Tuning a nanobody against a tail assembly chaperone

The target was a tail assembly chaperone from Bacillaceae, or possibly one domain of it. The binding site lay mostly on helices, where hydrophobic side chains sat among polar and charged ones. All structures and outcomes here were computed by a predictive model rather than measured, and real binding may differ.

Target sequence: MSDMATYKKVKINGEDHILKYGFNAISDLEAYYDKGIWTIINEERMGFNLIRTILWAGMLWNNPQLKVHHVGQLLEKEMEENEEFDFTTVQQTTLEALIESKAMKLLSKKAKGDDPKN

Starting nanobody: EVQLVESGGGLVQPGGSLRLSCAASGRTSSIYSMAWFRQAPGQEREFVAGIILSLGYSLYADSVRGRFTNSRDNSKNTLYLQMNSLRAEDTAVYYCAAGTSQYVLLQRQASDFDYWGQGTLVTVSS

Folding the sequences together gives this model.
């Protein structure tokens, strides 16, 4: 059983951070915004704050005391110290980890079952 | 309410490239996702590539990953599909689709999309 091999990773400051989006991560995102996950995805402005908060939520399983601001500090350090740092790669990986998570797929299947067109 | 018009299809040799365009007009603010599907003779429509508009996040069928790329020009409400390294099995009518469901993760099935273009034929042949 190699659950670690099925999760997406982001490398920040030379360390791999495995991202997990289970019930608690999605709930913590919802609490941060005081909005449902579909509202967050569809209505929050794409930018540094949205990516920072999604990344934060995905890291909480391994670091429950992590704050959103701490994630910003990690990214800033990487940006200052690594001229090859590509934020768009972090952005794509973070979004993929959330969107393709088992929890989001399950929530999508349930929502489709409630759609009157189906 | 939403109209989709595809263009850019044609005849191309194996290994060649084409760029498809899908111009969206009408009530485009009601759209949460757009996608390309294709249909070969005697086959069901098959998902090729899609985009979640709010995130700018693109997803691809395994058969085209690494060869096809979505892009978007918001000033013209146009979705593009850049198709490289074309193969005979890519021959199909390509359809643009747009979805109004807020549940953007469902956007791989033809039934998830409410608006469709007329299609543009791509033929990959020697």

Residues are numbered sequentially along each chain, not by an antibody scheme, and every substitution was in the nanobody. At the start, all three of its binding loops reached the target. In CDR1, Tyr32 rested on target Asn42. In CDR2, Ile52, Leu55 and Tyr57 gathered around target Ile99. In CDR3, Tyr103 and Leu105 met target Trp38, while Arg108 and Asp112 formed salt bridges. This design served as the first lead.

Trial 1 combined Y103W and R108Q in CDR3, and predicted binding was far weaker. Tyr103 had lain against target Trp38 and Ala111, and Arg108 had paired with target Glu100. The variant could not be placed reliably on the target. The bulkier ring, the missing charge or both could have been responsible.

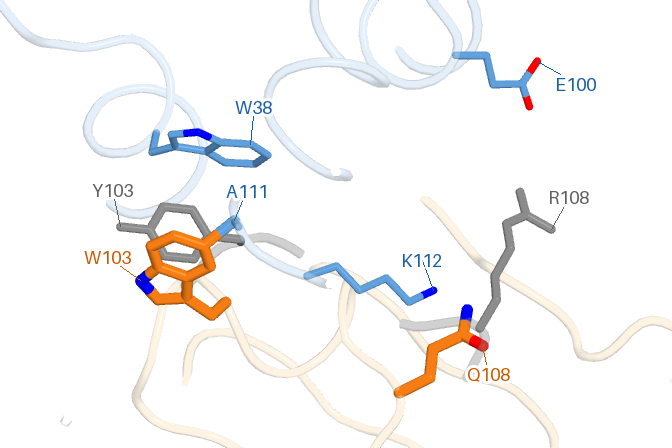
Y103W and R108Q near target Trp38, Glu100, Ala111 and Lys112, with old side chains in gray, new ones in orange and target residues in blue. In every panel, a dashed line is a polar contact in that particular model; the discussion ignores those that don't recur across predictions.

Trial 2 made Y32H in CDR1, which underperformed the starting design by a wide margin in silico. Tyrosine had touched target Asn42, and with the smaller, more polar histidine no dependable binding arrangement emerged. That modest contact did not readily explain so large a loss.

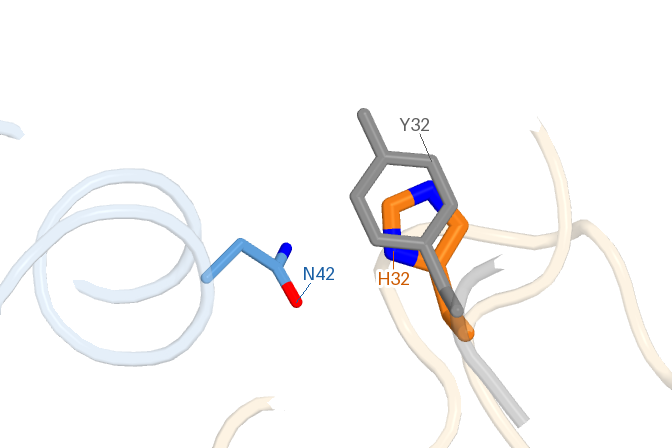
Y32H beside target Asn42.

In trial 3, Y103M greatly weakened predicted binding. The tyrosine ring had met target Trp38 and Ala111, whereas the methionine variant had no well-defined placement. A flexible hydrophobic chain was apparently a poor replacement for a rigid ring bearing a hydroxyl.

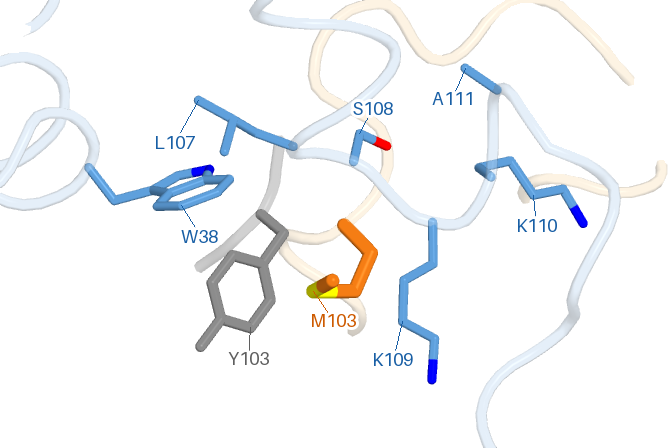
Y103M with target Trp38 and the stretch from Leu107 to Ala111.

Trial 4, D112E in CDR3, left predicted binding about the same, so the starting design remained the current lead. Aspartate had formed a salt bridge with target Lys112, which the longer glutamate only grazed. New contacts may have compensated: Tyr57 reached target Leu95, Leu106 reached target Met104, and the Tyr103 backbone hydrogen-bonded to target Ser108.

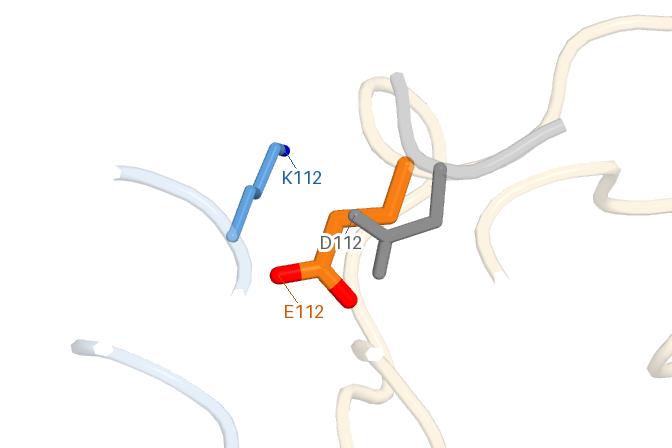
D112E beside target Lys112.

Trial 5 paired S54L with S58T in CDR2 and fell far behind in silico. Ser54 had hydrogen-bonded to the backbone of target Ile41 and sat against target Asn42, while Ser58 had no lasting contact. The variant's position was uncertain. Leucine's side chain cannot make that hydrogen bond, making S54L the likelier cause, though it was not tested alone.

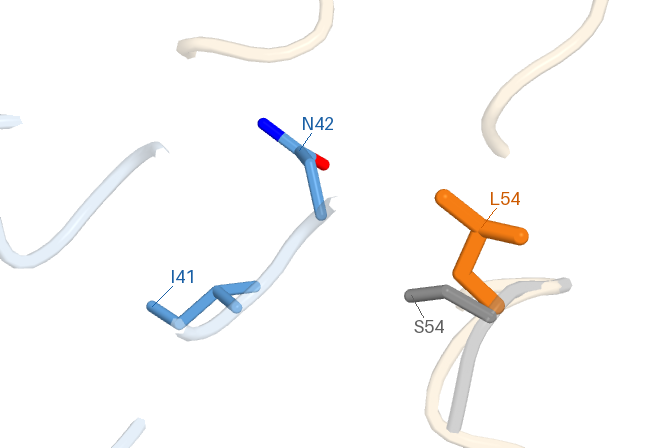
S54L near target Ile41 and Asn42.

Trial 6 changed the same serine on its own, as S54Y, and predicted binding was much weaker. No trustworthy complex was obtained. Tyrosine has a hydroxyl too, but carries it at the end of a large ring, probably too far out to reproduce the close bond to the target's Ile41 backbone.

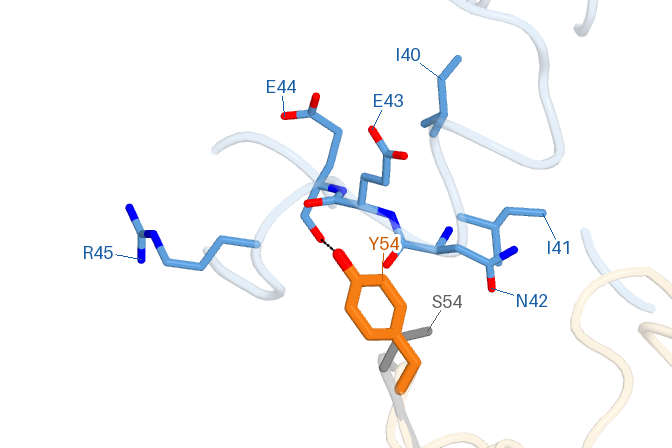
S54Y alongside target residues Ile40 to Arg45.

With Y103I, trial 7 heavily underperformed in silico. The contacts with target Trp38 and Ala111 gave way to an unresolved interface. Branched isoleucine did not rescue the position any more than methionine had, suggesting that hydrophobicity alone was insufficient.

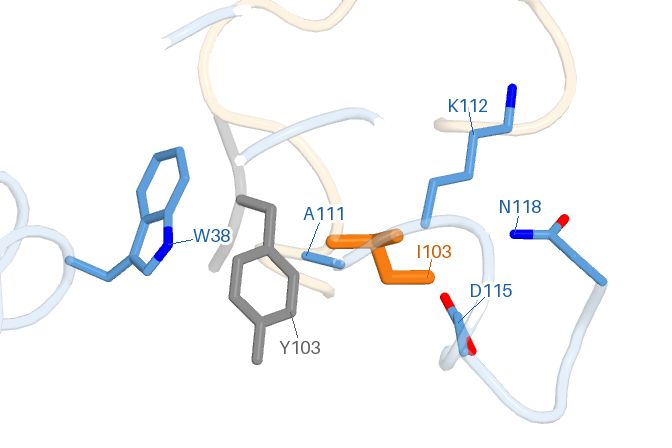
Y103I laid onto the earlier design's pose, near target Trp38, Ala111, Lys112, Asp115 and Asn118.

Trial 8 introduced Q102P and Q109E in CDR3, and predicted binding was stronger. Pro102 kept the backbone hydrogen bond that glutamine had made to target Asn42, and position 109 had no consistent contact before or after. The gains lay elsewhere: Tyr57 met target Leu95, Val104 met target Lys112, and the Leu105 backbone bonded to target Ser108. Proline may have stiffened the loop in a useful shape, but the two effects could not be separated. Both substitutions were carried forward in the current lead.

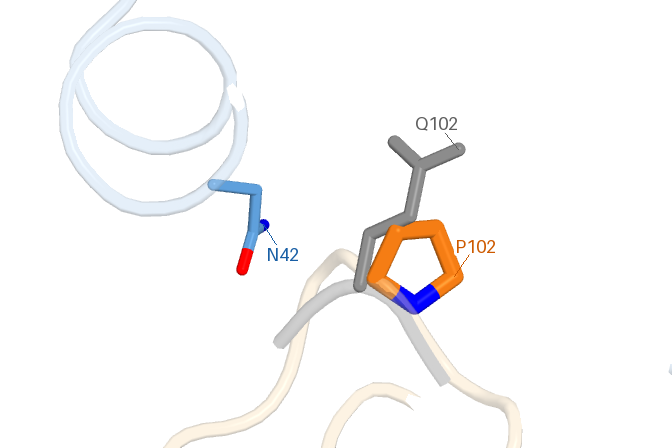
Q102P beside target Asn42.

Trial 9 added Y57T in CDR2 and V104A in CDR3, and fared far worse than the current lead in silico. Tyr57 had stretched across target Gln92, Leu95, Glu96 and Ile99 and hydrogen-bonded to target Glu100, while Val104 had touched target Lys112. With both side chains shortened, the nanobody found no convincing placement. Threonine probably could not cover that much helix, although trimming the valine may also have mattered.

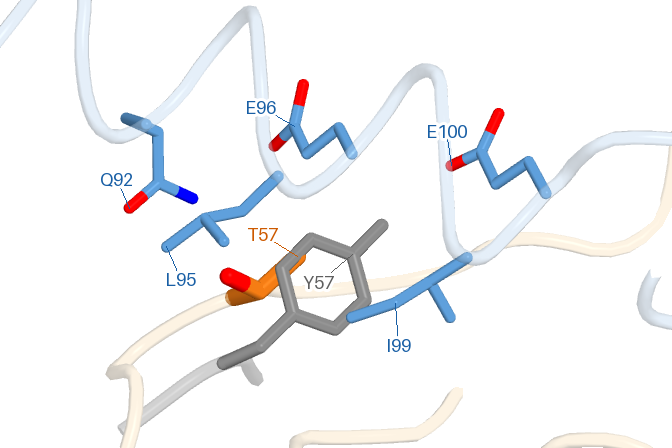
Y57T against target Gln92, Leu95, Glu96, Ile99 and Glu100.

In trial 10, S101Q in CDR3 made predicted binding far stronger. Serine had hydrogen-bonded to target Asp115, yet glutamine only brushed target Asp115 and Lys117, so its own contacts did not explain the gain. The surrounding interface seemed to resettle. Pro102 met target Trp38, Tyr103 met target Ser108, and Leu59 met target Glu100. Meanwhile, Pro102 lost its bond to target Asn42, Val104 left target Lys112, and Leu105 left target Trp38. S101Q joined Q102P and Q109E in the current lead.

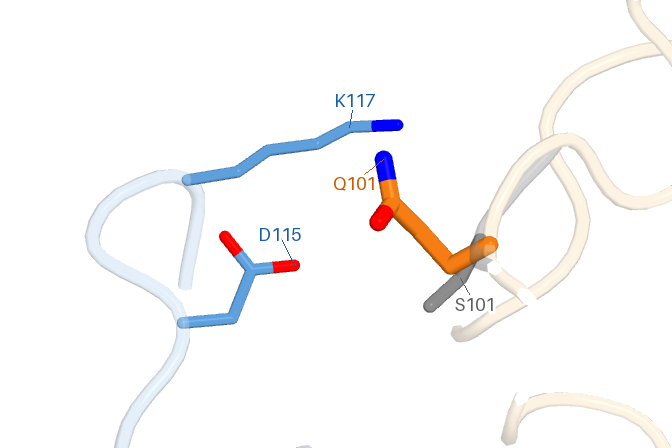
S101Q near target Asp115 and Lys117.

Trial 11 brought together Y57D and Y103L, and predicted binding dropped steeply. In the current lead, Tyr103 lay among target Trp38, Ser108, Ala111, Lys112 and Asp115, with hydrogen bonds to target Asp115 and Asn118. The variant gave no reliable structure for comparison. Leucine lacks both ring and hydroxyl, and Asp57 would have put a negative charge near target Glu96 and Glu100, so either could have hurt.

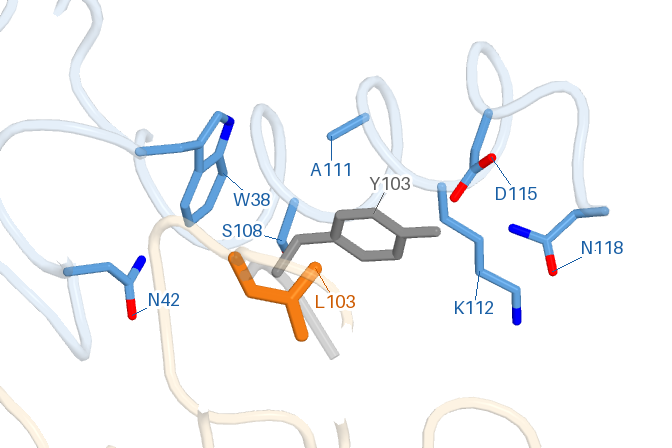
Y103L laid onto the earlier design's pose, among target Trp38, Asn42, Ser108, Ala111, Lys112, Asp115 and Asn118.

Trial 12, Y103M with L106A, underperformed the current lead severely in silico. Of the tyrosine's partners, Met103 retained only target Trp38. Leu106 had nestled against target Trp38, Ile99, Met104 and Ser108, whereas alanine held on to none of them. The nanobody shifted, reversing several contact changes from trial 10. Both substitutions removed packing from the middle of CDR3, which plausibly loosened its hold.

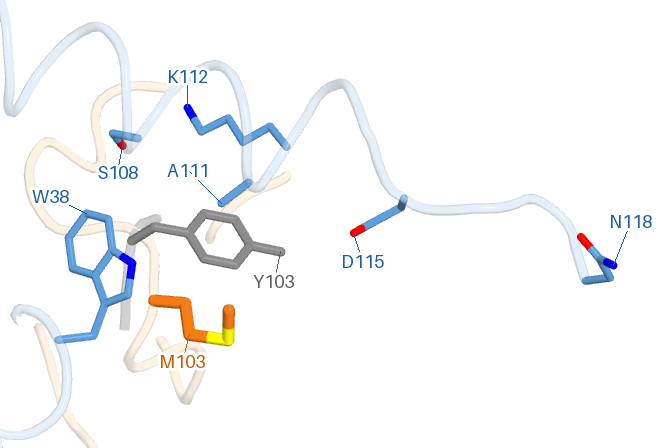
Y103M among target Trp38, Ser108, Ala111, Lys112, Asp115 and Asn118.

Trial 13 made Y57F and D114A and roughly tied with the current lead in silico. Phe57 still covered target Gln92, Leu95, Glu96 and Ile99, without the hydrogen bond to target Glu100. In CDR3, Ala114 gave up the salt bridge to target Lys117. Arg108 also lost its salt bridge and Tyr103 its bond to target Asn118, while Pro102 gained contact with target Asn42. The ring at position 57 therefore seemed more important than its hydroxyl. Neither substitution was kept.

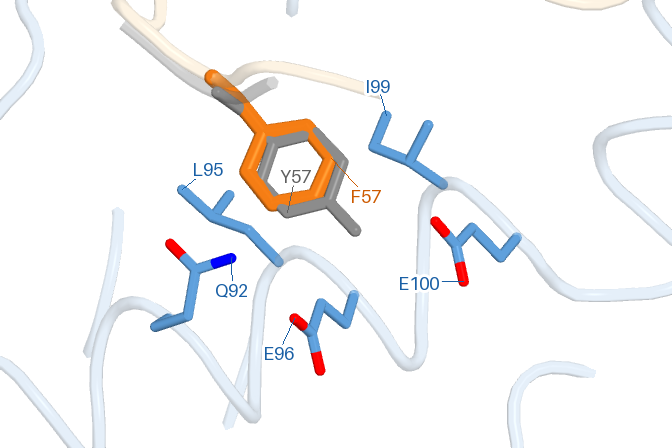
Y57F against target Gln92, Leu95, Glu96, Ile99 and Glu100.

Trial 14 combined L59Y in CDR2 with D114E, giving weaker predicted binding. Leu59 had leaned on target Glu100 and Asp114 had paired with target Lys117, but neither replacement stayed in touch with the target. The nanobody moved, drawing Tyr103 away from target Ser108 and Ala111, while Leu105 picked up target Trp38 and Met104. One or both of the larger side chains may have been hard to accommodate.

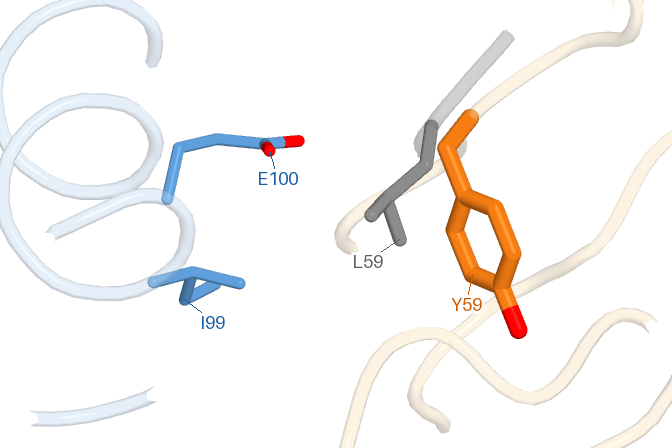
L59Y near target Ile99 and Glu100.

In trial 15, Y57N and Y103F left predicted binding far weaker. Both tyrosines had made broad contacts, and without them the complex was poorly defined. Asparagine removed the ring that covered target Leu95 and Ile99, while phenylalanine removed the hydroxyl available to target Asp115 and Asn118. Because they came together, the cost of losing that hydroxyl alone remained unknown.

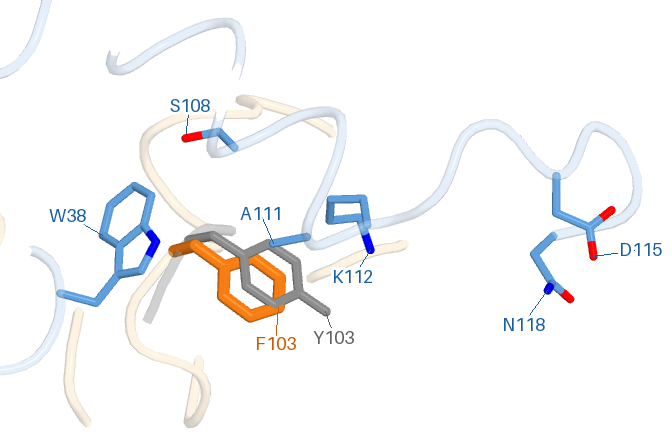
Y103F among target Trp38, Ser108, Ala111, Lys112, Asp115 and Asn118.

Trial 16 paired Y32H with S33A in CDR1 and outperformed the current lead in silico. His32 rested on target Asn42 as tyrosine had, and neither residue at position 33 made a persistent contact. Pro102 gained packing against target Ile41 and Asn42, and Gln107 exchanged a bond to the backbone of target Lys105 for contact with target Lys112. Leu106 left target Trp38, and Arg108 lost its salt bridge. Since Y32H alone had been very costly in trial 2, its effect probably depended on the neighboring alanine, the altered CDR3 or both. The two substitutions were kept.

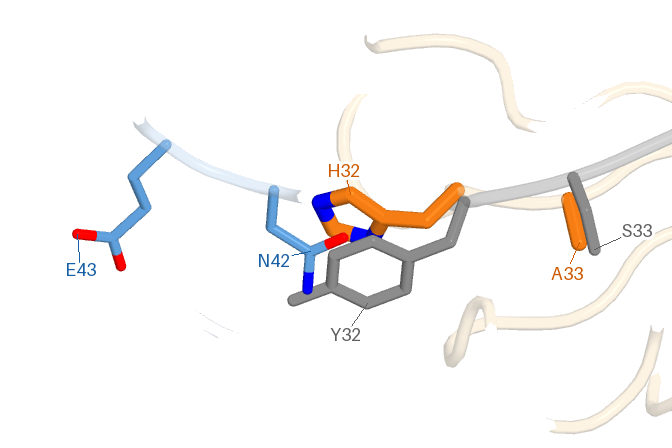
Y32H and S33A near target Asn42 and Glu43.

The best design overall came from trial 16. It carried Y32H, S33A, S101Q, Q102P and Q109E, and its predicted binding was far stronger than that of the starting nanobody, with a confidently modelled interface.

Final nanobody: EVQLVESGGGLVQPGGSLRLSCAASGRTSSIHAMAWFRQAPGQEREFVAGIILSLGYSLYADSVRGRFTNSRDNSKNTLYLQMNSLRAEDTAVYYCAAGTQPYVLLQREASDFDYWGQGTLVTVSS

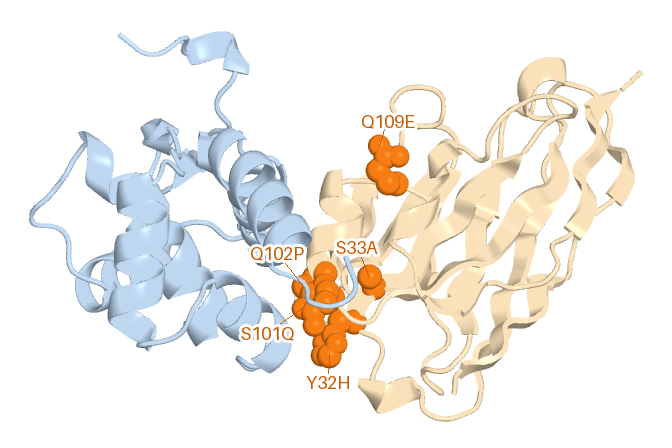
The whole final complex, with the target in pale blue, the nanobody in pale orange and side chains that differ from the start as orange spheres.

Against this target, the predictions favored two aromatic anchors. Binder position 103 did best as tyrosine, packing by target Trp38 and hydrogen-bonding to target Asp115 and Asn118. Position 57 appeared to need a ring, tyrosine or phenylalanine, along the target helix from Gln92 to Glu100. Hydrophobic Ile52, Leu55 and Leu106 surrounded target Ile99, and a small hydrogen-bonding serine at position 54 suited the backbone of target Ile41.

The predicted gains came from substitutions that left these anchors intact: glutamine at 101, proline at 102 together with glutamate at 109, and, on that background, histidine at 32 together with alanine at 33. Individual salt bridges from binder positions 108, 112 and 114 looked more dispensable. The predictions argued against replacing Tyr103 or putting bulk at position 54. On the less direct evidence of paired substitutions, they also disfavored removing the ring at 57, shrinking Leu106, and enlarging positions 59 and 114 together.